User: Which surface of ParE, the toxin of a type II toxin-antitoxin system from Bacillota, does this nanobody cover?

Target sequence: MRIEISRQAEKDLAKIEMPIRKRIIKELLDLENSLAGKDIKKLKGEIDRWRLRVGDYHIIMTIDQDKVIILVLHIGHRREIYR

Starting nanobody: QVQLVESGGGLVQAGDSLRLSCAASGRTSIIALVAWFRQAPGKEREFVAAIYWRDGSTYYADSVRGRFTISKDNAKNTVNLRMNSLKSEDTAIYYCAAAVGFDEDGEIPASQFFYWGQGTQVTVSS

In silico complex, binder last:
Amino acid sequence: MRIEISRQAEKDLAKIEMPIRKRIIKELLDLENSLAGKDIKKLKGEIDRWRLRVGDYHIIMTIDQDKVIILVLHIGHRREIYR
Amino acid sequence: QVQLVESGGGLVQAGDSLRLSCAASGRTSIIALVAWFRQAPGKEREFVAAIYWRDGSTYYADSVRGRFTISKDNAKNTVNLRMNSLKSEDTAIYYCAAAVGFDEDGEIPASQFFYWGQGTQVTVSS
Repeated sequence: MRIEISRQAEKDLAKIEMPIRKRIIKELLDLENSLAGKDIKKLKGEIDRWRLRVGDYHIIMTIDQDKVIILVLHIGHRREIYR
Repeated sequence: QVQLVESGGGLVQAGDSLRLSCAASGRTSIIALVAWFRQAPGKEREFVAAIYWRDGSTYYADSVRGRFTISKDNAKNTVNLRMNSLKSEDTAIYYCAAAVGFDEDGEIPASQFFYWGQGTQVTVSS
């Protein structure tokens, strides 16, 4: 799989402190190799929306299996992710 | 992983031009912003110029605006810094850096950059 970062997710990452930002980036890069062992769930009531959890942060993404692309849409603290 | 390798540094006279290149390799699809920083002896690392990968927008420190031009070559996956009208104050180690996040309305501090090159020396003699 290839990871792509949306414009909104780029803005979200810029606001996150470097230690947790670094961990989030590492977890996203690991998805290119395998989804195994990752805290990923499909979001109910949404078409093609998946959530990866890293610490207290949720990463909202789409997974296009035909193009082998994971698009990161939004990243936020789990209390604030559904804005 | 993303690797960045700078090239093109050297010793030049004041008023000369130089062209720095930064070759990006590895998992480059996640890069949002590529920037040049520089560090002179006894000074803190300072922002020079940046290019936003998504739309090619460019950003410059006031000290280099009008003299330096940042550009990218998508086919070669490189970012270039053309430095014209060099001054002794431009003497520094120049670093290429890449960030995954970018807020176009915010500052561009070095702390946003996760990937760094080794640096290339630029020395401007009078």

Expert: It covers a mostly helical face and the strand beside it, mixing charged target residues such as R7, E10 and R21 with hydrophobic I25 and L29. Numbering runs sequentially along each chain, with no antibody scheme. All structures and binding effects here are computed estimates, untested by experiment.

User: Binder I30, in CDR1, rests against target L29. What does I30V do?

Expert: The variant is predicted to bind much more weakly. No reliable pose emerges, so its contacts are unknown. Valine is one carbon shorter and may not reach the hydrophobic surface as well.

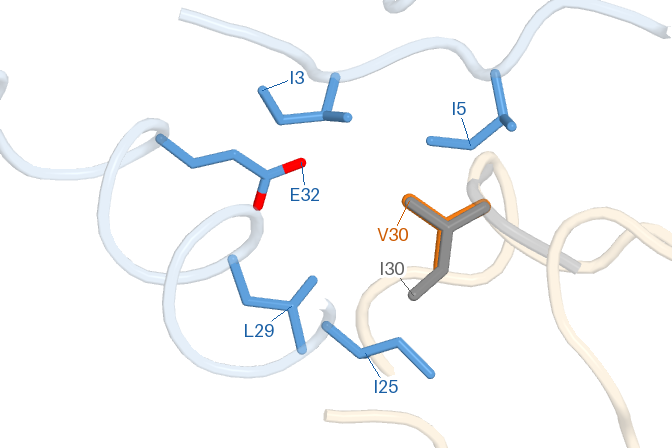
I30V overlaid on the parent's pose near target I3, I5 and L29, with the old side chain gray, the new one orange and target residues blue. Each close-up shows one of several predicted models, with close polar atoms joined by dashes; the discussion ignores those that don't recur across predictions.

User: What about G106R in CDR3, where the glycine has no steady target contact?

Expert: This is expected to be a stronger binder, and it becomes the parent. R106 lies against target K15, and binder D103 now meets target K11. Arginine and lysine are both positive, so the benefit may come from packing or from restraining a flexible loop.

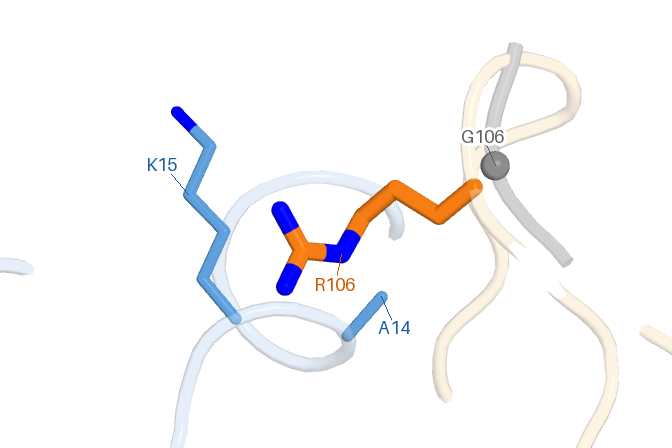
G106R beside target A14 and K15.

User: Binder E104 forms a salt bridge with target R7. How does E104L fare?

Expert: It is predicted to bind more weakly and is dropped. Leucine finds no steady partner, and target K11 loses both its contact with binder D103 and its backbone hydrogen bond with binder F102. The change probably unsettles this stretch of CDR3.

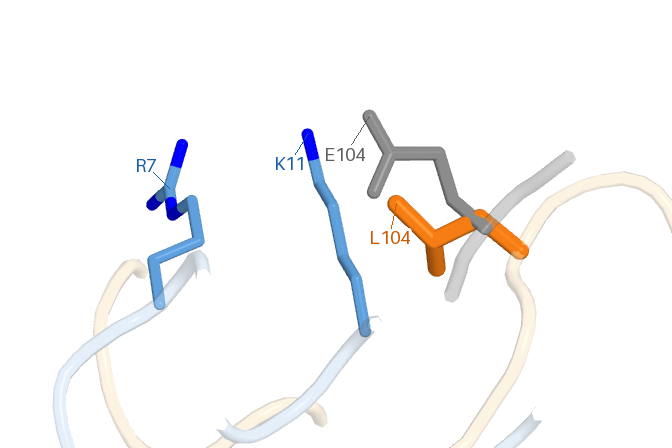
E104L with target R7 and K11.

User: Suppose E104P replaces that same glutamate, along with F114D, where the binder's phenylalanine sits against target M18 and K22?

Expert: The pair is predicted to bind much more tightly and becomes the parent. D114 forms a salt bridge with target R21 and contacts I25, while binder V100 gains target L13. P104 only grazes target R7 and K11, so the old salt bridge is dispensable here. Charge pairing and a stiffer loop could both help, but their shares are unknown.

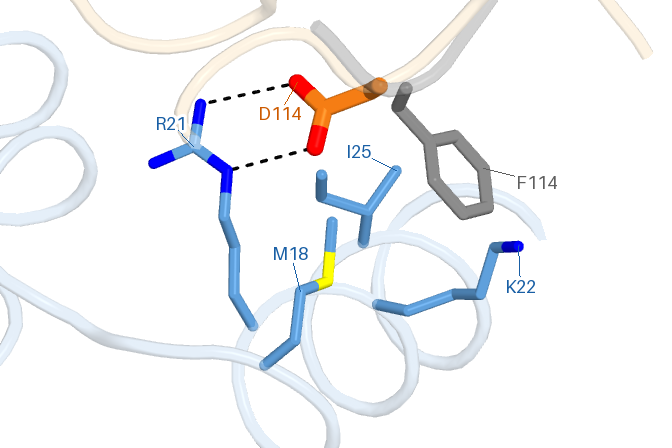
F114D among target M18, R21, K22 and I25.

User: Next come I30F, V100P, R106Y and D114L. In the parent, I30 touches target I3, I5 and L29, V100 touches L13 and I25, R106 meets K15, and D114 meets R21 and I25.

Expert: A much weaker binder is expected, so the parent stays. F30 adds target I25 and L28, P100 trades L13 for R21, Y106 keeps K15, and L114 shifts to M18 and K22. The R21 salt bridge disappears, as does binder R27's hydrogen bond to the target L29 backbone. Those losses may outweigh the extra hydrophobic contact, though no single change can be blamed.

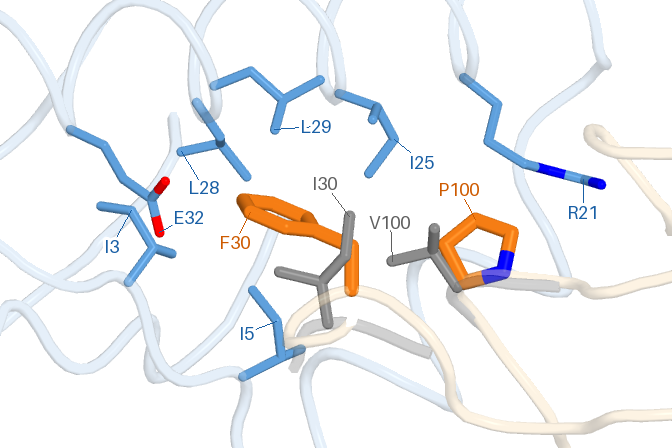
I30F and V100P with target I3, I5, R21, I25, L28 and L29.

User: And D114S alone, at the aspartate that pairs with target R21?

Expert: That variant is predicted to bind more weakly. Serine makes no salt bridge and hardly reaches target I25, suggesting that the aspartate's charge, reach or both matter.

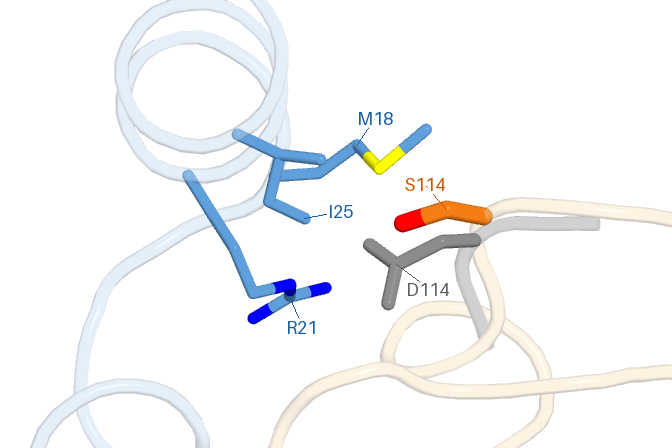
D114S near target M18, R21 and I25.

User: What of Y52F, R54F, A99V and F102V together? In CDR2, Y52 hydrogen-bonds to target E10, while R54 pairs with E10, lies against R7 and bonds to the I5 backbone. A99 has no steady contact, and F102 bonds to E10 backbone to backbone.

Expert: They are predicted to bind much more weakly, with no dependable pose. Phenylalanine side chains cannot donate hydrogen bonds, so stripping two polar partners from target E10 is a plausible cause, although the other changes may contribute.

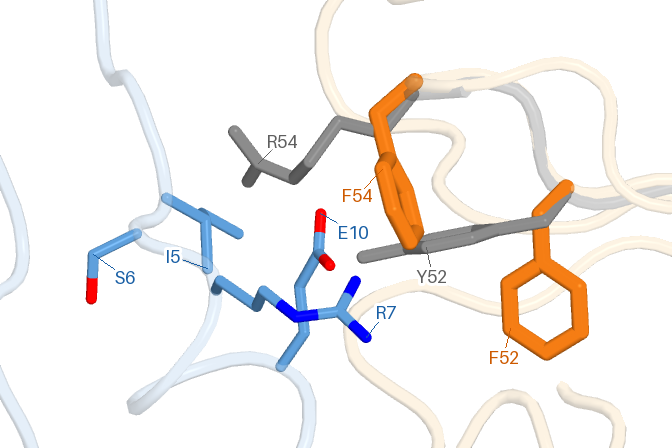
R54F and Y52F overlaid on the parent's pose near target I5, R7 and E10.

User: How about I30M with Y52N, changing the binder's contacts with target I3, I5 and L29 and with E10?

Expert: This variant is expected to be a much weaker binder. M30 keeps the isoleucine's partners and adds target L28. N52 loses E10 and only brushes target R7, which binder R54 no longer rests against. Asparagine may be too short to stand in for tyrosine, though methionine's effect is not separated.

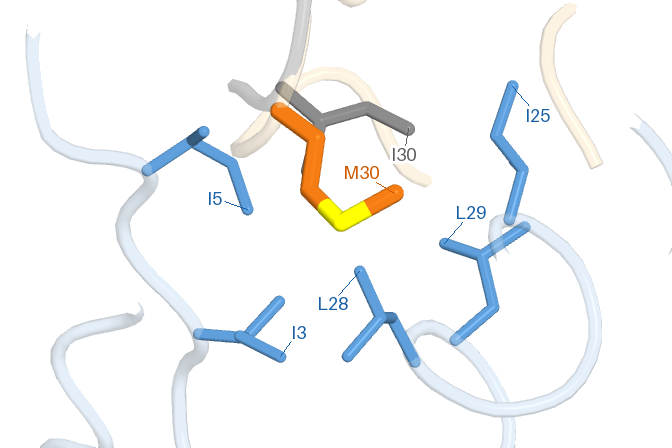
I30M among target I3, I5, I25, L28 and L29.

User: Consider A32G, W53R, V100P and R106T. A32 touches target E10, W53 has no steady partner, V100 touches L13 and I25, and R106 touches K15.

Expert: The combination is predicted to bind much more weakly. G32 and R53 barely reach target E10, P100 keeps only I25, and T106 has no steady contact. Thinner packing around E10 and L13 could be responsible, as could altered loop shapes.

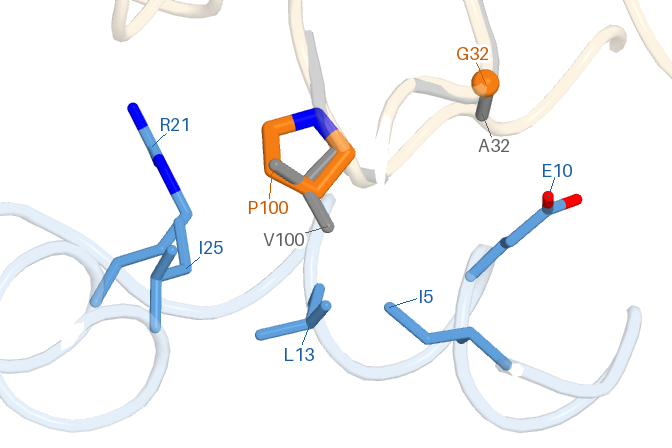
V100P and A32G near target E10, L13 and I25.

User: Binder A32 and Y52 both sit against target E10. What happens with A32Y and Y52F?

Expert: The result is expected to be a much weaker binder, and it has no trustworthy pose. A tyrosine may crowd the space that alanine fits, while F52 lacks the hydroxyl that bonds to E10. Either could matter.

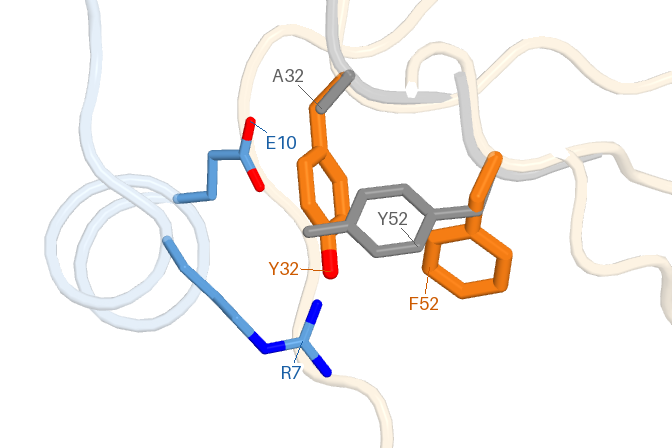
A32Y and Y52F overlaid on the parent's pose near target R7 and E10.

User: What about R54K with G101Y? R54 engages target I5, R7 and E10, and G101 just skims E10, L13 and A14.

Expert: This pair is predicted to bind much more weakly. K54 retains the arginine's main interactions, and Y101 presses against target E10, L13, A14 and R21, hydrogen-bonding to the last. Binder R27, S29 and D55 gain contacts too, but I30 loses target I5, A32 loses E10 and V100 loses L13. The bulky ring may push the binder out of its snug fit, though the lysine could share the blame.

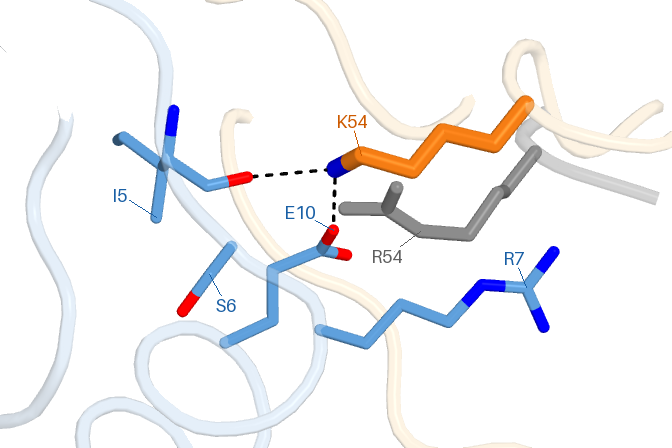
R54K with target I5, S6, R7 and E10.

User: Binder D114 still meets target R21 and I25. How does D114N compare?

Expert: It is expected to be a weaker binder than the parent. Asparagine keeps I25 but loses the salt bridge. Binder R27 gains packing on target E32, while Y52 loses its packing on E10 and V100 loses L13. Since asparagine is about the size of aspartate, the negative charge seems to be what counts.

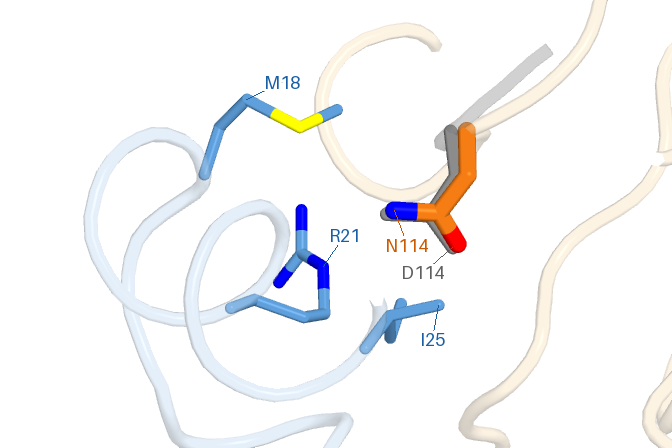
D114N near target M18, R21 and I25.

User: And R106T by itself, replacing the arginine that lies against target K15?

Expert: It is predicted to bind about as tightly as the parent, which stays. Threonine has no steady target contact, so touching K15 appears unnecessary. The earlier gain may have owed more to replacing glycine.

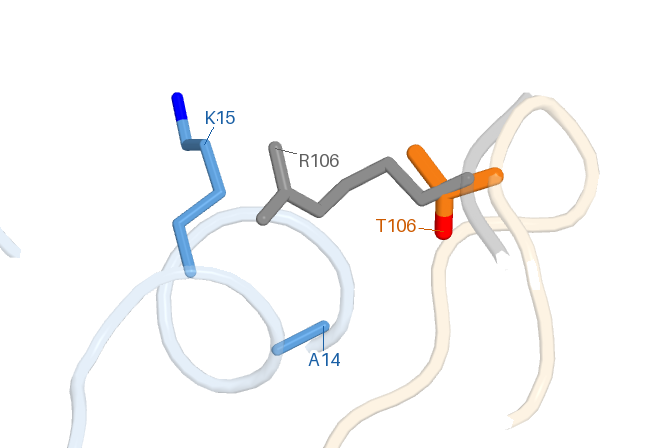
R106T beside target A14 and K15.

User: What do S57T, P109V, A110P and F113M do? None of those binder residues has a steady target contact.

Expert: Together they are predicted to bind more tightly, and the variant becomes the parent. M113 grazes target M18 and R21, and the others still have no steady partner. The contacts do not explain the gain, though moving a proline might reshape CDR3.

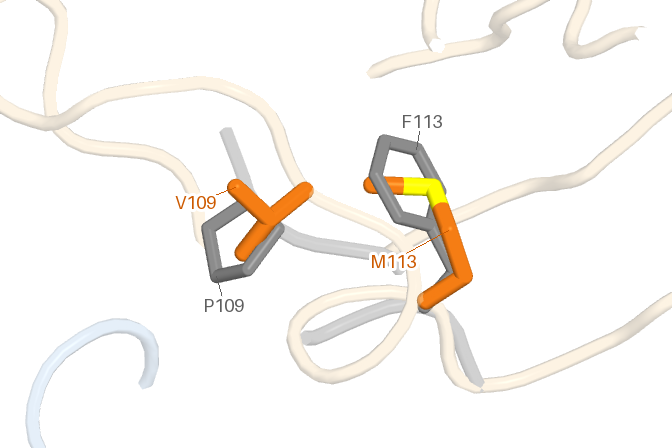
F113M and P109V, with no target residue close enough to be drawn.

User: Binder F102 makes backbone hydrogen bonds with target E10 and K11. What about F102V alone?

Expert: A weaker binder is expected, so the parent stays. V102 keeps the E10 bond but loses the one to K11. A side chain can influence backbone bonding, and beta-branched valine may favor a less suitable loop shape.

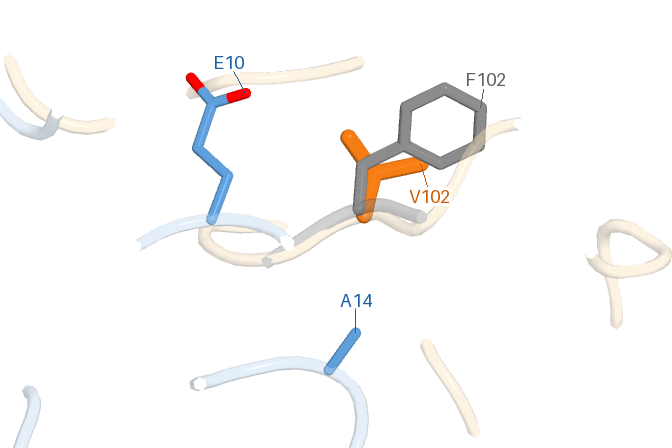
F102V near target E10 and A14.

User: How does R106D fare, with the arginine still against target K15?

Expert: It is predicted to bind more weakly and is not kept. D106 finds no steady partner, although binder D103 gains a salt bridge with K15. Since threonine is tolerated without that contact, the cost may come from adding negative charge to an already acidic loop.

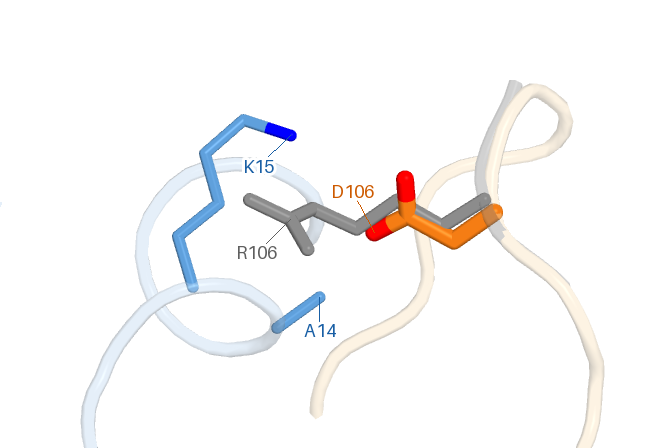
R106D beside target A14 and K15.

User: Which design comes out best overall?

Expert: The one carrying S57T, E104P, G106R, P109V, A110P, F113M and F114D. It has a confidently modeled interface and is predicted to bind much more tightly than the starting nanobody.

Final sequence: QVQLVESGGGLVQAGDSLRLSCAASGRTSIIALVAWFRQAPGKEREFVAAIYWRDGTTYYADSVRGRFTISKDNAKNTVNLRMNSLKSEDTAIYYCAAAVGFDPDREIVPSQMDYWGQGTQVTVSS

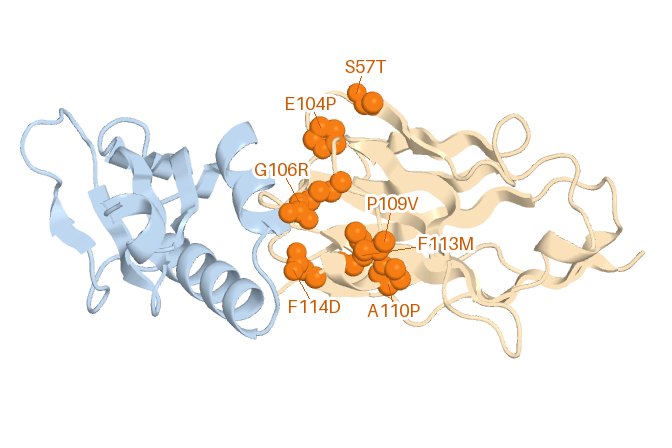
The final complex, with the target pale blue, the binder pale orange and side chains that differ from the start as orange spheres.

User: So what does this target want from a binder?

Expert: The predictions favor surrounding target E10 with a small A32, hydrogen-bonding Y52 and positive R54, though these positions are only changed in combinations. They favor isoleucine at binder position 30 against target I3, I5 and L29, and valine at 100 against L13 and I25. Binder R27 holds the L29 backbone and E32, F102 supports backbone bonds to E10 and K11, and negative D114 pairs with R21.

The predictions disfavor valine at binder position 30 or 102, leucine at 104, aspartate at 106 and a neutral residue at 114. Bulk at 32 or 101 and proline at 100 are also suspect, on less direct evidence. Extra contacts appear to be worth little when they displace the central ones.